# Substitutions in a helical minibinder against a MazG domain

The target was the putative catalytic core domain-containing protein of the NTP pyrophosphohydrolase MazG type from Bacteroidota, possibly a single domain of it: MKKKRTYQEDVEKLFKAIDISIESYKTYPPKDWTQDIVKMVTSNLEKDKLSIINAEPKFRTLASLKYDIEAVFTYFQEATGETVEYFWKKIDEAGLDFKRENKLEKILDRGKIRGRIEYEYVTDMIIVAEQVGMTSKEETKRLSDMLGNYEARKRK

The starting design was a minibinder of 63 residues: LRALRRILYRRMQIGLQKVVDRYLSSQRNGGEMSEEEARAMLREVIDQYEAAVAEDSAEEAQR

The two are predicted to dock like this:
Amino acid sequence: MKKKRTYQEDVEKLFKAIDISIESYKTYPPKDWTQDIVKMVTSNLEKDKLSIINAEPKFRTLASLKYDIEAVFTYFQEATGETVEYFWKKIDEAGLDFKRENKLEKILDRGKIRGRIEYEYVTDMIIVAEQVGMTSKEETKRLSDMLGNYEARKRK
Amino acid sequence: LRALRRILYRRMQIGLQKVVDRYLSSQRNGGEMSEEEARAMLREVIDQYEAAVAEDSAEEAQR
């Protein structure tokens, strides 16, 4: 029988993920982050825990918590490097059921880069994605073409 | 833009949507959150984003 998720179970999982994120930023500081930035980001993650603990009862819902989860995971879903690889390794080791998304797959399915944020994401990811097997050589070529098409539209 | 700035912007968007959804839910269920409270919370989210961007800009200028 499939057990329903509860708010408290998801909070406990999220807190473990927050601890892993803090460890990841401290152990493998992202490239170009100063120690002041690392301190700011990790301090804000500790404050996120307190904010969740202190939430008014009417906001203690899975729907509200979904936003907190998304905020914690944004860097690890949208960036690359040792910080990100360590994070997902530790998530797997802790037995947590959070999933790394292949956001390039959605862009490839659509066939078009919609805006500057997607353009920067594809630019950052295109080489690494092929190296780690997220994209085939053909998919990489398609992404490269889509980058060029976006650049051509911007020049008008 | 740098990955850090992109991530900070995305976090701001998520925070704004969270406040909006709480406000709309409150209005459907009896109005416990006022418009003034919602505006204050939105301002706080934006202020946190602006402070983080300012910190990043100051570090870049020192290099």
């Amino acid at each position: 029988m499939k057990k329903k998720r509860t708010y408290q179970e998801d909070v406990e999982k999220l807190f473990k993920a927050i601890d892993i994120s803090i460890e990841s930023y401290k152990t493998y500081p992202p490239k170009d982050w100063t120690q002041d930035i690392v301190k700011m980001v990790t301090s804000n993650l500790e404050k996120d825990k307190l904010s969740i603990i202190n939430a008014e009862p009417k906001f203690r819902t899975l729907a509200s918590l979904k936003y907190d989860i998304e905020a914690v995971f944004t860097y690890f879903q949208e960036a690359t490097g040792e910080t990100v690889e360590y994070f997902w390794k530790k998530i797997d080791e802790a037995g947590l059921d959070f999933k790394r998304e292949n956001k390039l797959e959605k862009i490839l399915d659509r066939g078009k880069i919609r805006g500057r944020i997607e353009y920067e994401y594809v630019t950052d990811m295109i080489i690494v994605a092929e190296q780690v097997g997220m994209t085939s050589k053909e998919e990489t070529k398609r992404l490269s073409d889509m980058l060029g098409n976006y650049e051509a539209r911007k020049r008008k | 833009l740098r990955a850090l700035r992109r991530i900070l912007y995305r976090r701001m968007q998520i925070g704004l949507q969270k406040v909006v959804d709480r406000y709309l839910s409150s209005q459907r269920n009896g109005g416990e959150m006022s418009e003034e409270e919602a505006r204050a919370m939105l301002r706080e989210v934006i202020d946190q984003y602006e402070a983080a961007v300012a910190e990043d800009s100051a570090e870049e200028a020192q290099r």

The site was largely helical. The binder's first helix lay along target Tyr67, Ala71, Thr74 and Tyr75 and formed salt bridges with target Asp68, Glu70, Glu78 and Asp124. Its second helix faced target Asp36 and Met40.

Every structure and binding outcome described here was computed, not measured. Each trial applied script-chosen substitutions to the running best, initially the starting design, and was judged against it.

## Trial 1: I7T/K18T

Binder Ile7 rested against target Thr74, Tyr75 and Glu78, while binder Lys18 lay on target Tyr67 and paired with Asp68. With threonine at both positions, computed binding went down, and no reliable pose emerged. Loss of nonpolar surface, of the salt bridge, or of both may have been responsible.

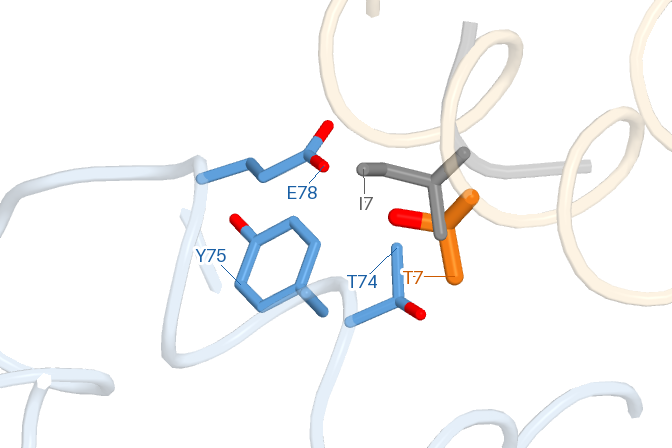
I7T beside target Thr74, Tyr75 and Glu78, with the old side chain gray, the new one orange and target residues blue. Only one of the repeated predictions is pictured each time, with dashes for its possible hydrogen bonds; the text follows the consensus of the predictions, so the two can differ.

## Trial 2: R10N/I14H/R22W

Binder Arg10 formed salt bridges with target Glu70 and Glu78, Ile14 fitted against target Tyr67, Glu70 and Ala71, and Arg22 met target Phe59 and Ser64. The variant was predicted to bind more weakly and could not be placed with confidence. Short, neutral asparagine could not replace the arginine's salt bridges, though any of the substitutions might have contributed.

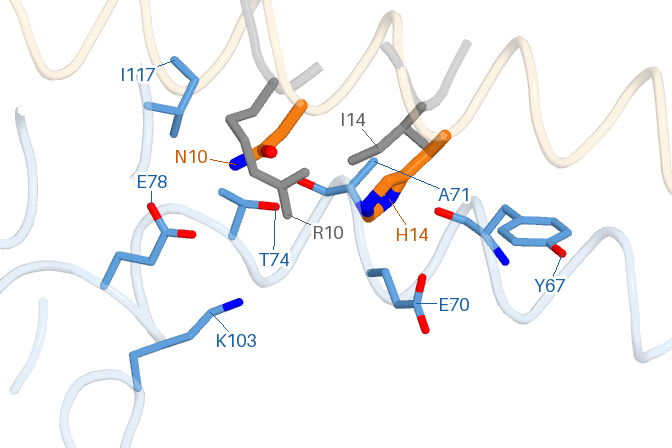
I14H and R10N with target Tyr67, Glu70, Ala71 and Glu78.

## Trial 3: R6M/D21N

Binder Arg6 paired with target Asp124, touched Ile117 and hydrogen-bonded to the Glu78 backbone. Binder Asp21 hydrogen-bonded to target Tyr67. Making both neutral sent computed binding down and left the pose uncertain. Methionine lacks arginine's charge and hydrogen-bond donors, a plausible cost that could not be separated from D21N.

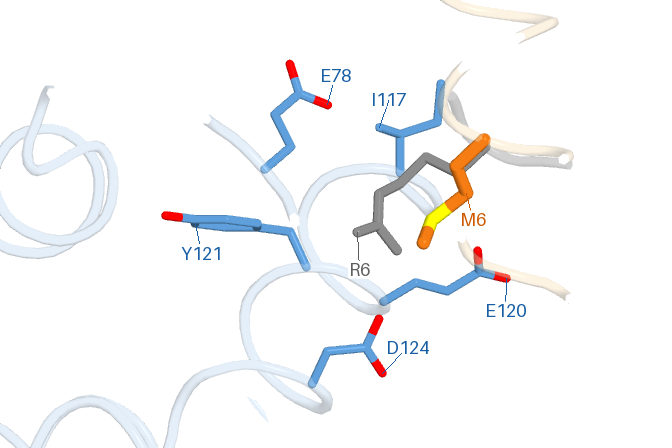
R6M, laid onto the earlier design's pose, near target Glu78, Ile117 and Asp124.

## Trial 4: A52W

Ala52, on the binder's second helix, touched target Met40. Computed binding stayed about level with tryptophan, and the substitution was not kept. The indole lay against Met40 and added a hydrogen bond to target Asn44. There was apparently room for bulk, but the added contact brought no clear benefit.

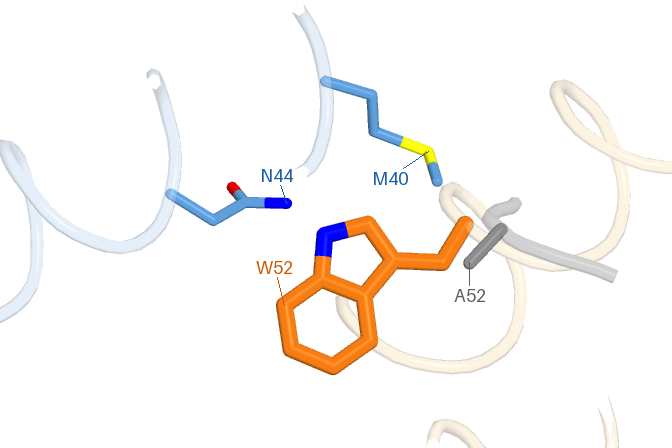
A52W with target Met40 and Asn44.

## Trial 5: I14H/Q17Y/D21F

Binder Ile14, Gln17 and Asp21 all touched target Tyr67 from successive helical turns. With rings at all three positions, the design was predicted to bind more weakly. No dependable pose was found, so crowding around the tyrosine and loss of the Asp21 hydrogen bond were only possible explanations.

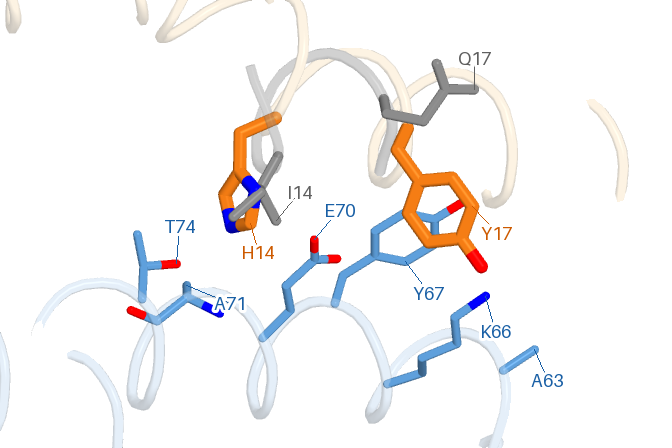
I14H and Q17Y, superimposed on the earlier design's pose, near target Lys66, Tyr67 and Glu70.

## Trial 6: K18R

This substitution kept the positive charge of binder Lys18, which lay across target Tyr67 and paired with Asp68. Computed binding went down, and the modelled complex became uncertain. Charge alone was evidently insufficient; the broader guanidinium group may have fitted less well than lysine's slender tip.

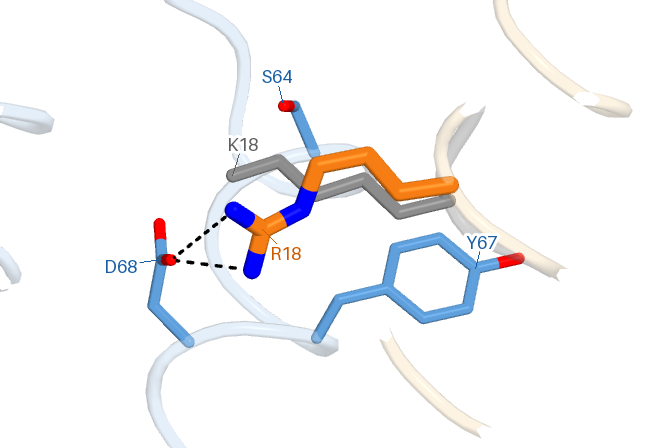
K18R with target Ser64, Tyr67 and Asp68.

## Trial 7: A3E

Binder Ala3 only grazed target Asp124. The glutamate variant was predicted to bind more tightly and became the running best. Glu3 reached target Tyr75, binder Arg6 gained contact with target Glu120 and Tyr121, and binder Leu1 met target Asp32. Binder Glu55 also no longer sat close to the like charge of target Asp36. The gain may have reflected this wider settling more than any attraction of the carboxylate.

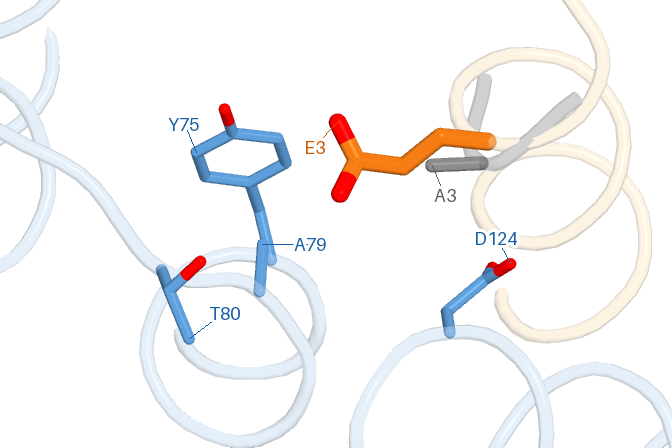
A3E among target Tyr75, Ala79, Thr80 and Asp124.

## Trial 8: L4S/R6G/E37V

Binder Leu4 nestled against target Trp33 and Ile37, Arg6 engaged target Ile117, Glu120, Tyr121 and Asp124, and Glu37 paired with target Lys58. Computed binding went down sharply, with no trustworthy pose. The substitutions removed a hydrophobic contact and salt-bridging groups together, and glycine may also have loosened the helix.

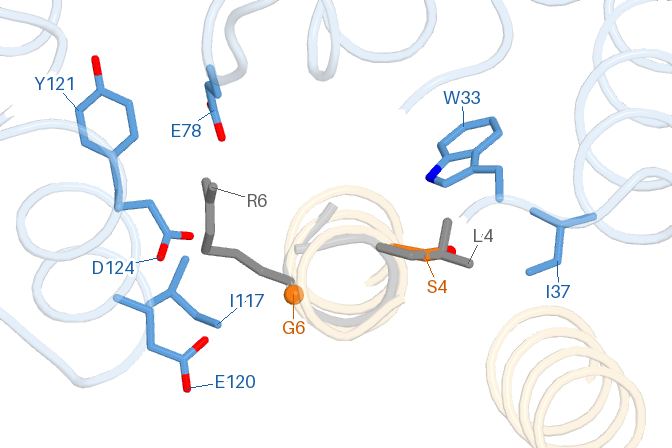
R6G and L4S, overlaid on the earlier design's pose, with target Trp33, Ile37, Tyr121 and Asp124.

## Trial 9: E3D/K18M

Binder Glu3 leaned on target Tyr75, and binder Lys18 still met target Tyr67 and Asp68. The variant was predicted to bind far more weakly, and its placement was unresolved. Methionine resembles lysine in shape but cannot form a salt bridge. Together with K18R, this suggested a need for both shape and charge, although E3D may have shared the blame.

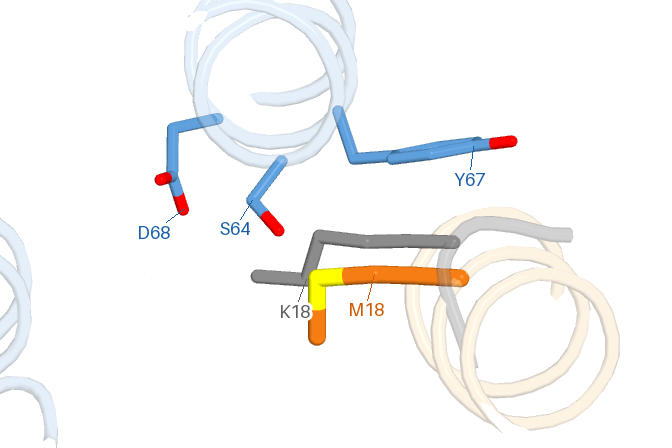
K18M beside target Ser64, Tyr67 and Asp68.

## Trial 10: A52N/E55V

In the running best, binder Ala52 only brushed target Met40, while Glu55 lay against it. Computed binding went up by a large margin, and both substitutions were carried forward. Asn52 and Val55 each contacted Met40, Asn52 hydrogen-bonded to target Asn44, and binder Glu59 gained contact with target Ile37.

Valine plausibly suited the nonpolar methionine better than a carboxylate did. Since Trp52 had bonded to Asn44 without benefit, that bond seemed an incomplete explanation, but neither substitution was tested alone.

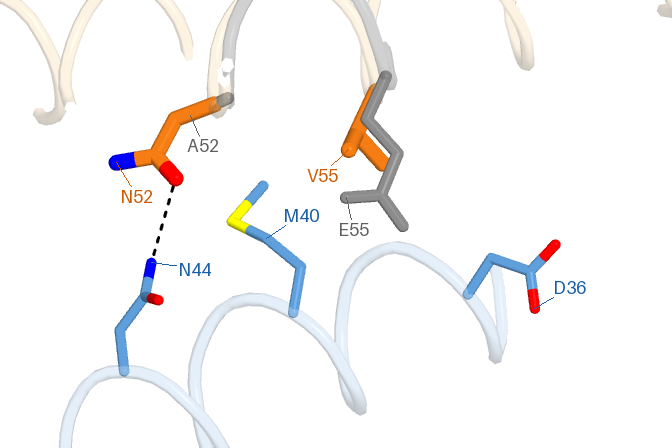
E55V and A52N with target Asp36, Met40 and Asn44.

## Trial 11: E3H

Binder Glu3 now rested on target Ala79. Histidine left computed binding essentially unchanged and was not adopted. His3 merely skimmed target Asp124. Binder Arg11 gained packing against target Ala71, while binder Arg2, Arg6 and Tyr9 each lost a contact. In this background, glutamate did not appear specifically required.

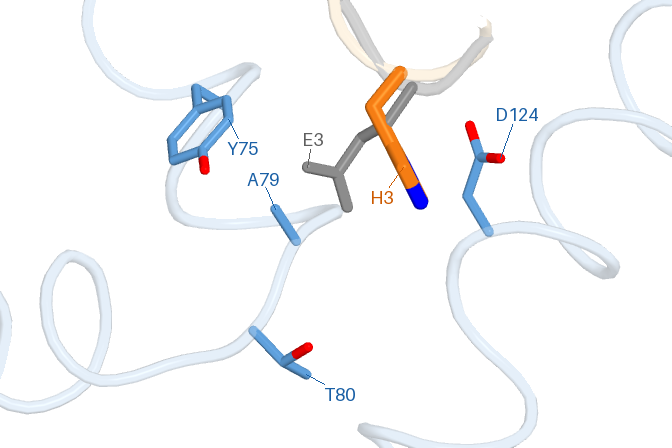
E3H near target Tyr75, Ala79 and Asp124.

## Trial 12: L4Y/R6N/I14W

Binder Leu4 touched target Trp33 and Ile37, Arg6 held its network around target Asp124, and Ile14 sat on target Tyr67, Glu70 and Ala71. The resulting design was predicted to bind much more weakly. Its pose shifted, and neither Tyr4 nor Asn6 kept a stable contact. Trp14 retained the isoleucine's partners and hydrogen-bonded to target Thr74, which apparently could not offset the losses near the start of the helix.

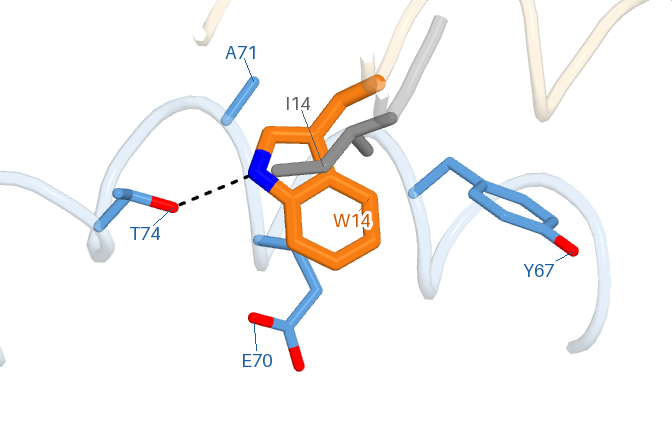
I14W with target Tyr67, Glu70, Ala71 and Thr74.

## Trial 13: E3R/I7E/I14R

Binder Glu3 contacted target Ala79, Ile7 covered target Thr74 and Tyr75, and Ile14 covered target Tyr67, Glu70 and Ala71. Computed binding went down steeply, and no convincing pose remained. Burying charges in place of the isoleucines was probably costly, though the charge reversal at position 3 could also have mattered.

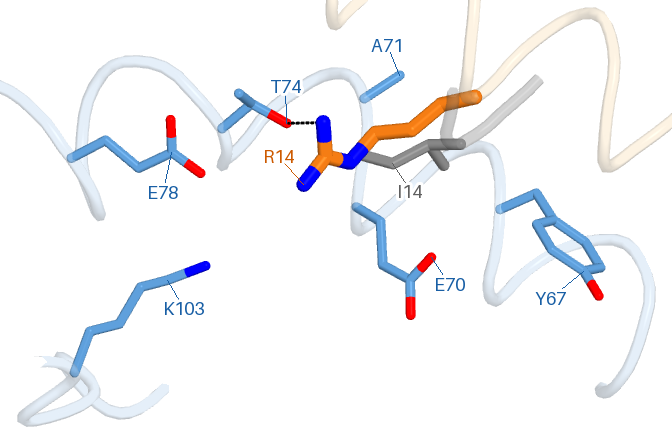
I14R among target Tyr67, Glu70, Ala71 and Glu78.

## Trial 14: R22N/E59A/R63Q

Binder Arg22 touched target Phe59 and hydrogen-bonded to Ser64. Binder Glu59 lay against target Thr34, Ile37 and the like-charged Asp36, while binder Arg63 made only glancing contact around target Asp32. The variant was predicted to bind more tightly and replaced the running best.

Asn22 preserved the arginine's contacts, Ala59 kept target Thr34 and Ile37, and Gln63 hydrogen-bonded to the target's Asp32 backbone. Relief of repulsion and the new hydrogen bond were both plausible contributors, in unknown proportions.

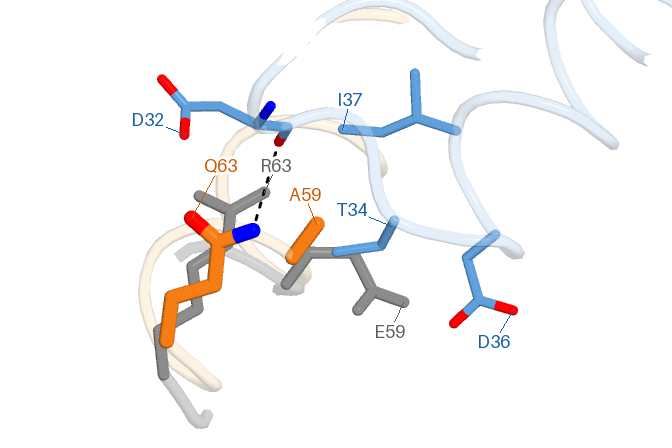
E59A and R63Q with target Asp32, Thr34, Asp36 and Ile37.

## Trial 15: E3P/N22L

Binder Glu3 touched target Ala79 close to the negative Asp124, and binder Asn22 met target Phe59 and Ser64. There was little change in computed binding, so the running best stood. Pro3 scarcely reached the target, and Leu22 kept the Phe59 contact without the Ser64 hydrogen bond. Unless their effects cancelled, both positions were tolerant; proline is often accommodated in a helix's first turn.

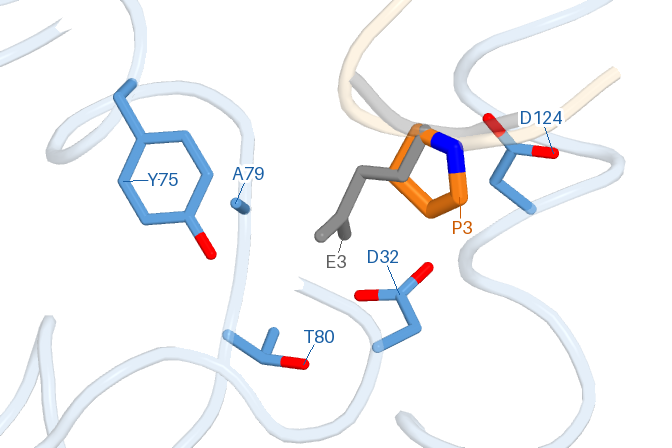
E3P near target Asp32, Tyr75, Ala79 and Asp124.

## Trial 16: R2N

Binder Arg2, just ahead of the first helix, had only marginal contact with target Asp32 and Ile37. With asparagine, computed binding went down. Asn2 found no lasting partner, and binder Glu3, Arg6 and Arg11 lost contacts with target Ala79, the Glu78 backbone and Thr74, respectively. Arg2's own contacts did not explain the result; its charge may have helped at a distance on this acidic surface.

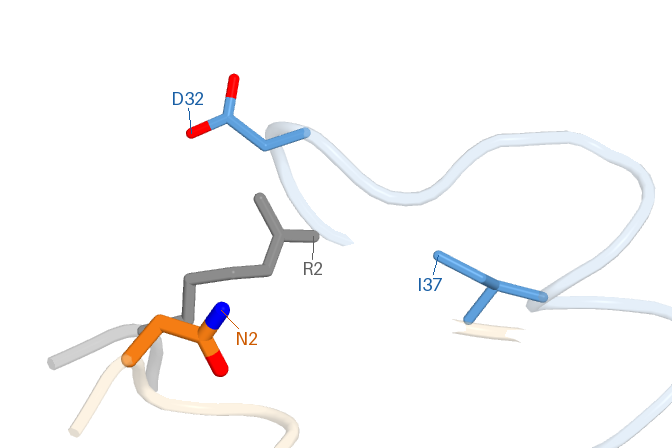
R2N with target Asp32 and Ile37.

## Trial 17: E3T/I14V/D56F

Binder Glu3 lay by target Ala79 and Asp124, Ile14 sat on target Tyr67, Glu70 and Ala71, and Asp56 just reached target Ile37. This combination was predicted to bind far more weakly. Thr3 hydrogen-bonded to Asp124, Val14 kept the isoleucine's partners, and Phe56 made no consistent contact. Among other shifts, binder Arg11 lost a hydrogen bond to target Tyr25. Looser packing by valine or an exposed phenylalanine might have contributed, but the contacts did not account for so large a drop.

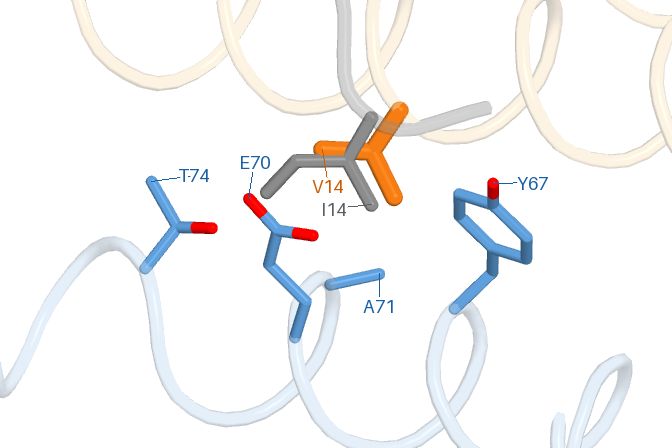
I14V beside target Tyr67, Glu70, Ala71 and Thr74.

## The best design: A3E/R22N/A52N/E55V/E59A/R63Q

The best design overall came from trial 14, retained the substitutions of trials 7 and 10, and was predicted to bind far more tightly than the start, with a confidently modelled interface.

Its sequence was: LRELRRILYRRMQIGLQKVVDNYLSSQRNGGEMSEEEARAMLREVIDQYEANVAVDSAAEAQQ

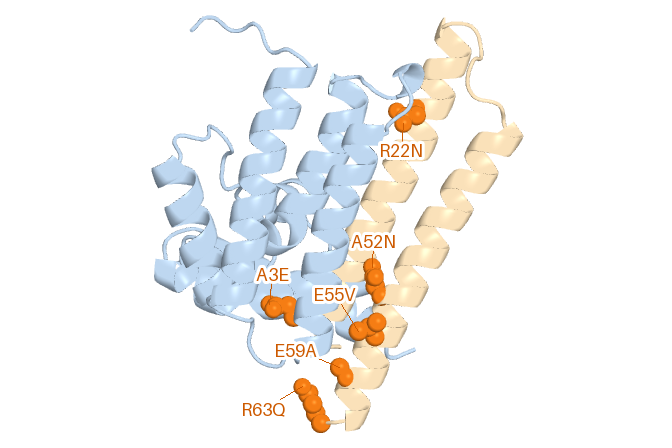
The whole final complex, with the target pale blue, the binder pale orange and side chains that differ from the start as orange spheres.

## What the target wants from a binder

The predictions favored a first helix combining aliphatic packing with basic side chains. Binder Leu4 covered target Trp33 and Ile37, while Ile7 and Ile14 followed the target helix from Tyr75 to Tyr67. Binder Arg6 paired with target Asp124, Arg10 with target Glu70 and Glu78, and Lys18 with target Asp68. Of these, only Lys18 was tested alone, and even arginine lowered computed binding there.

On the second helix, the favored designs turned small, neutral side chains toward target Asp36, Ile37 and Met40. Binder Val55 and Ala59 replaced glutamates, flanked by the hydrogen-bonding amides of Asn52 and terminal Gln63. Binder positions 3 and 22 appeared more permissive, although glutamate outperformed alanine at position 3.

The predictions argued against removing the basic residues in the first helix that formed these salt bridges, or the nearby Arg2. They also disfavored combinations that put polar, charged or bulky side chains at binder positions 4, 7 and 14, or that clustered aromatic rings around target Tyr67.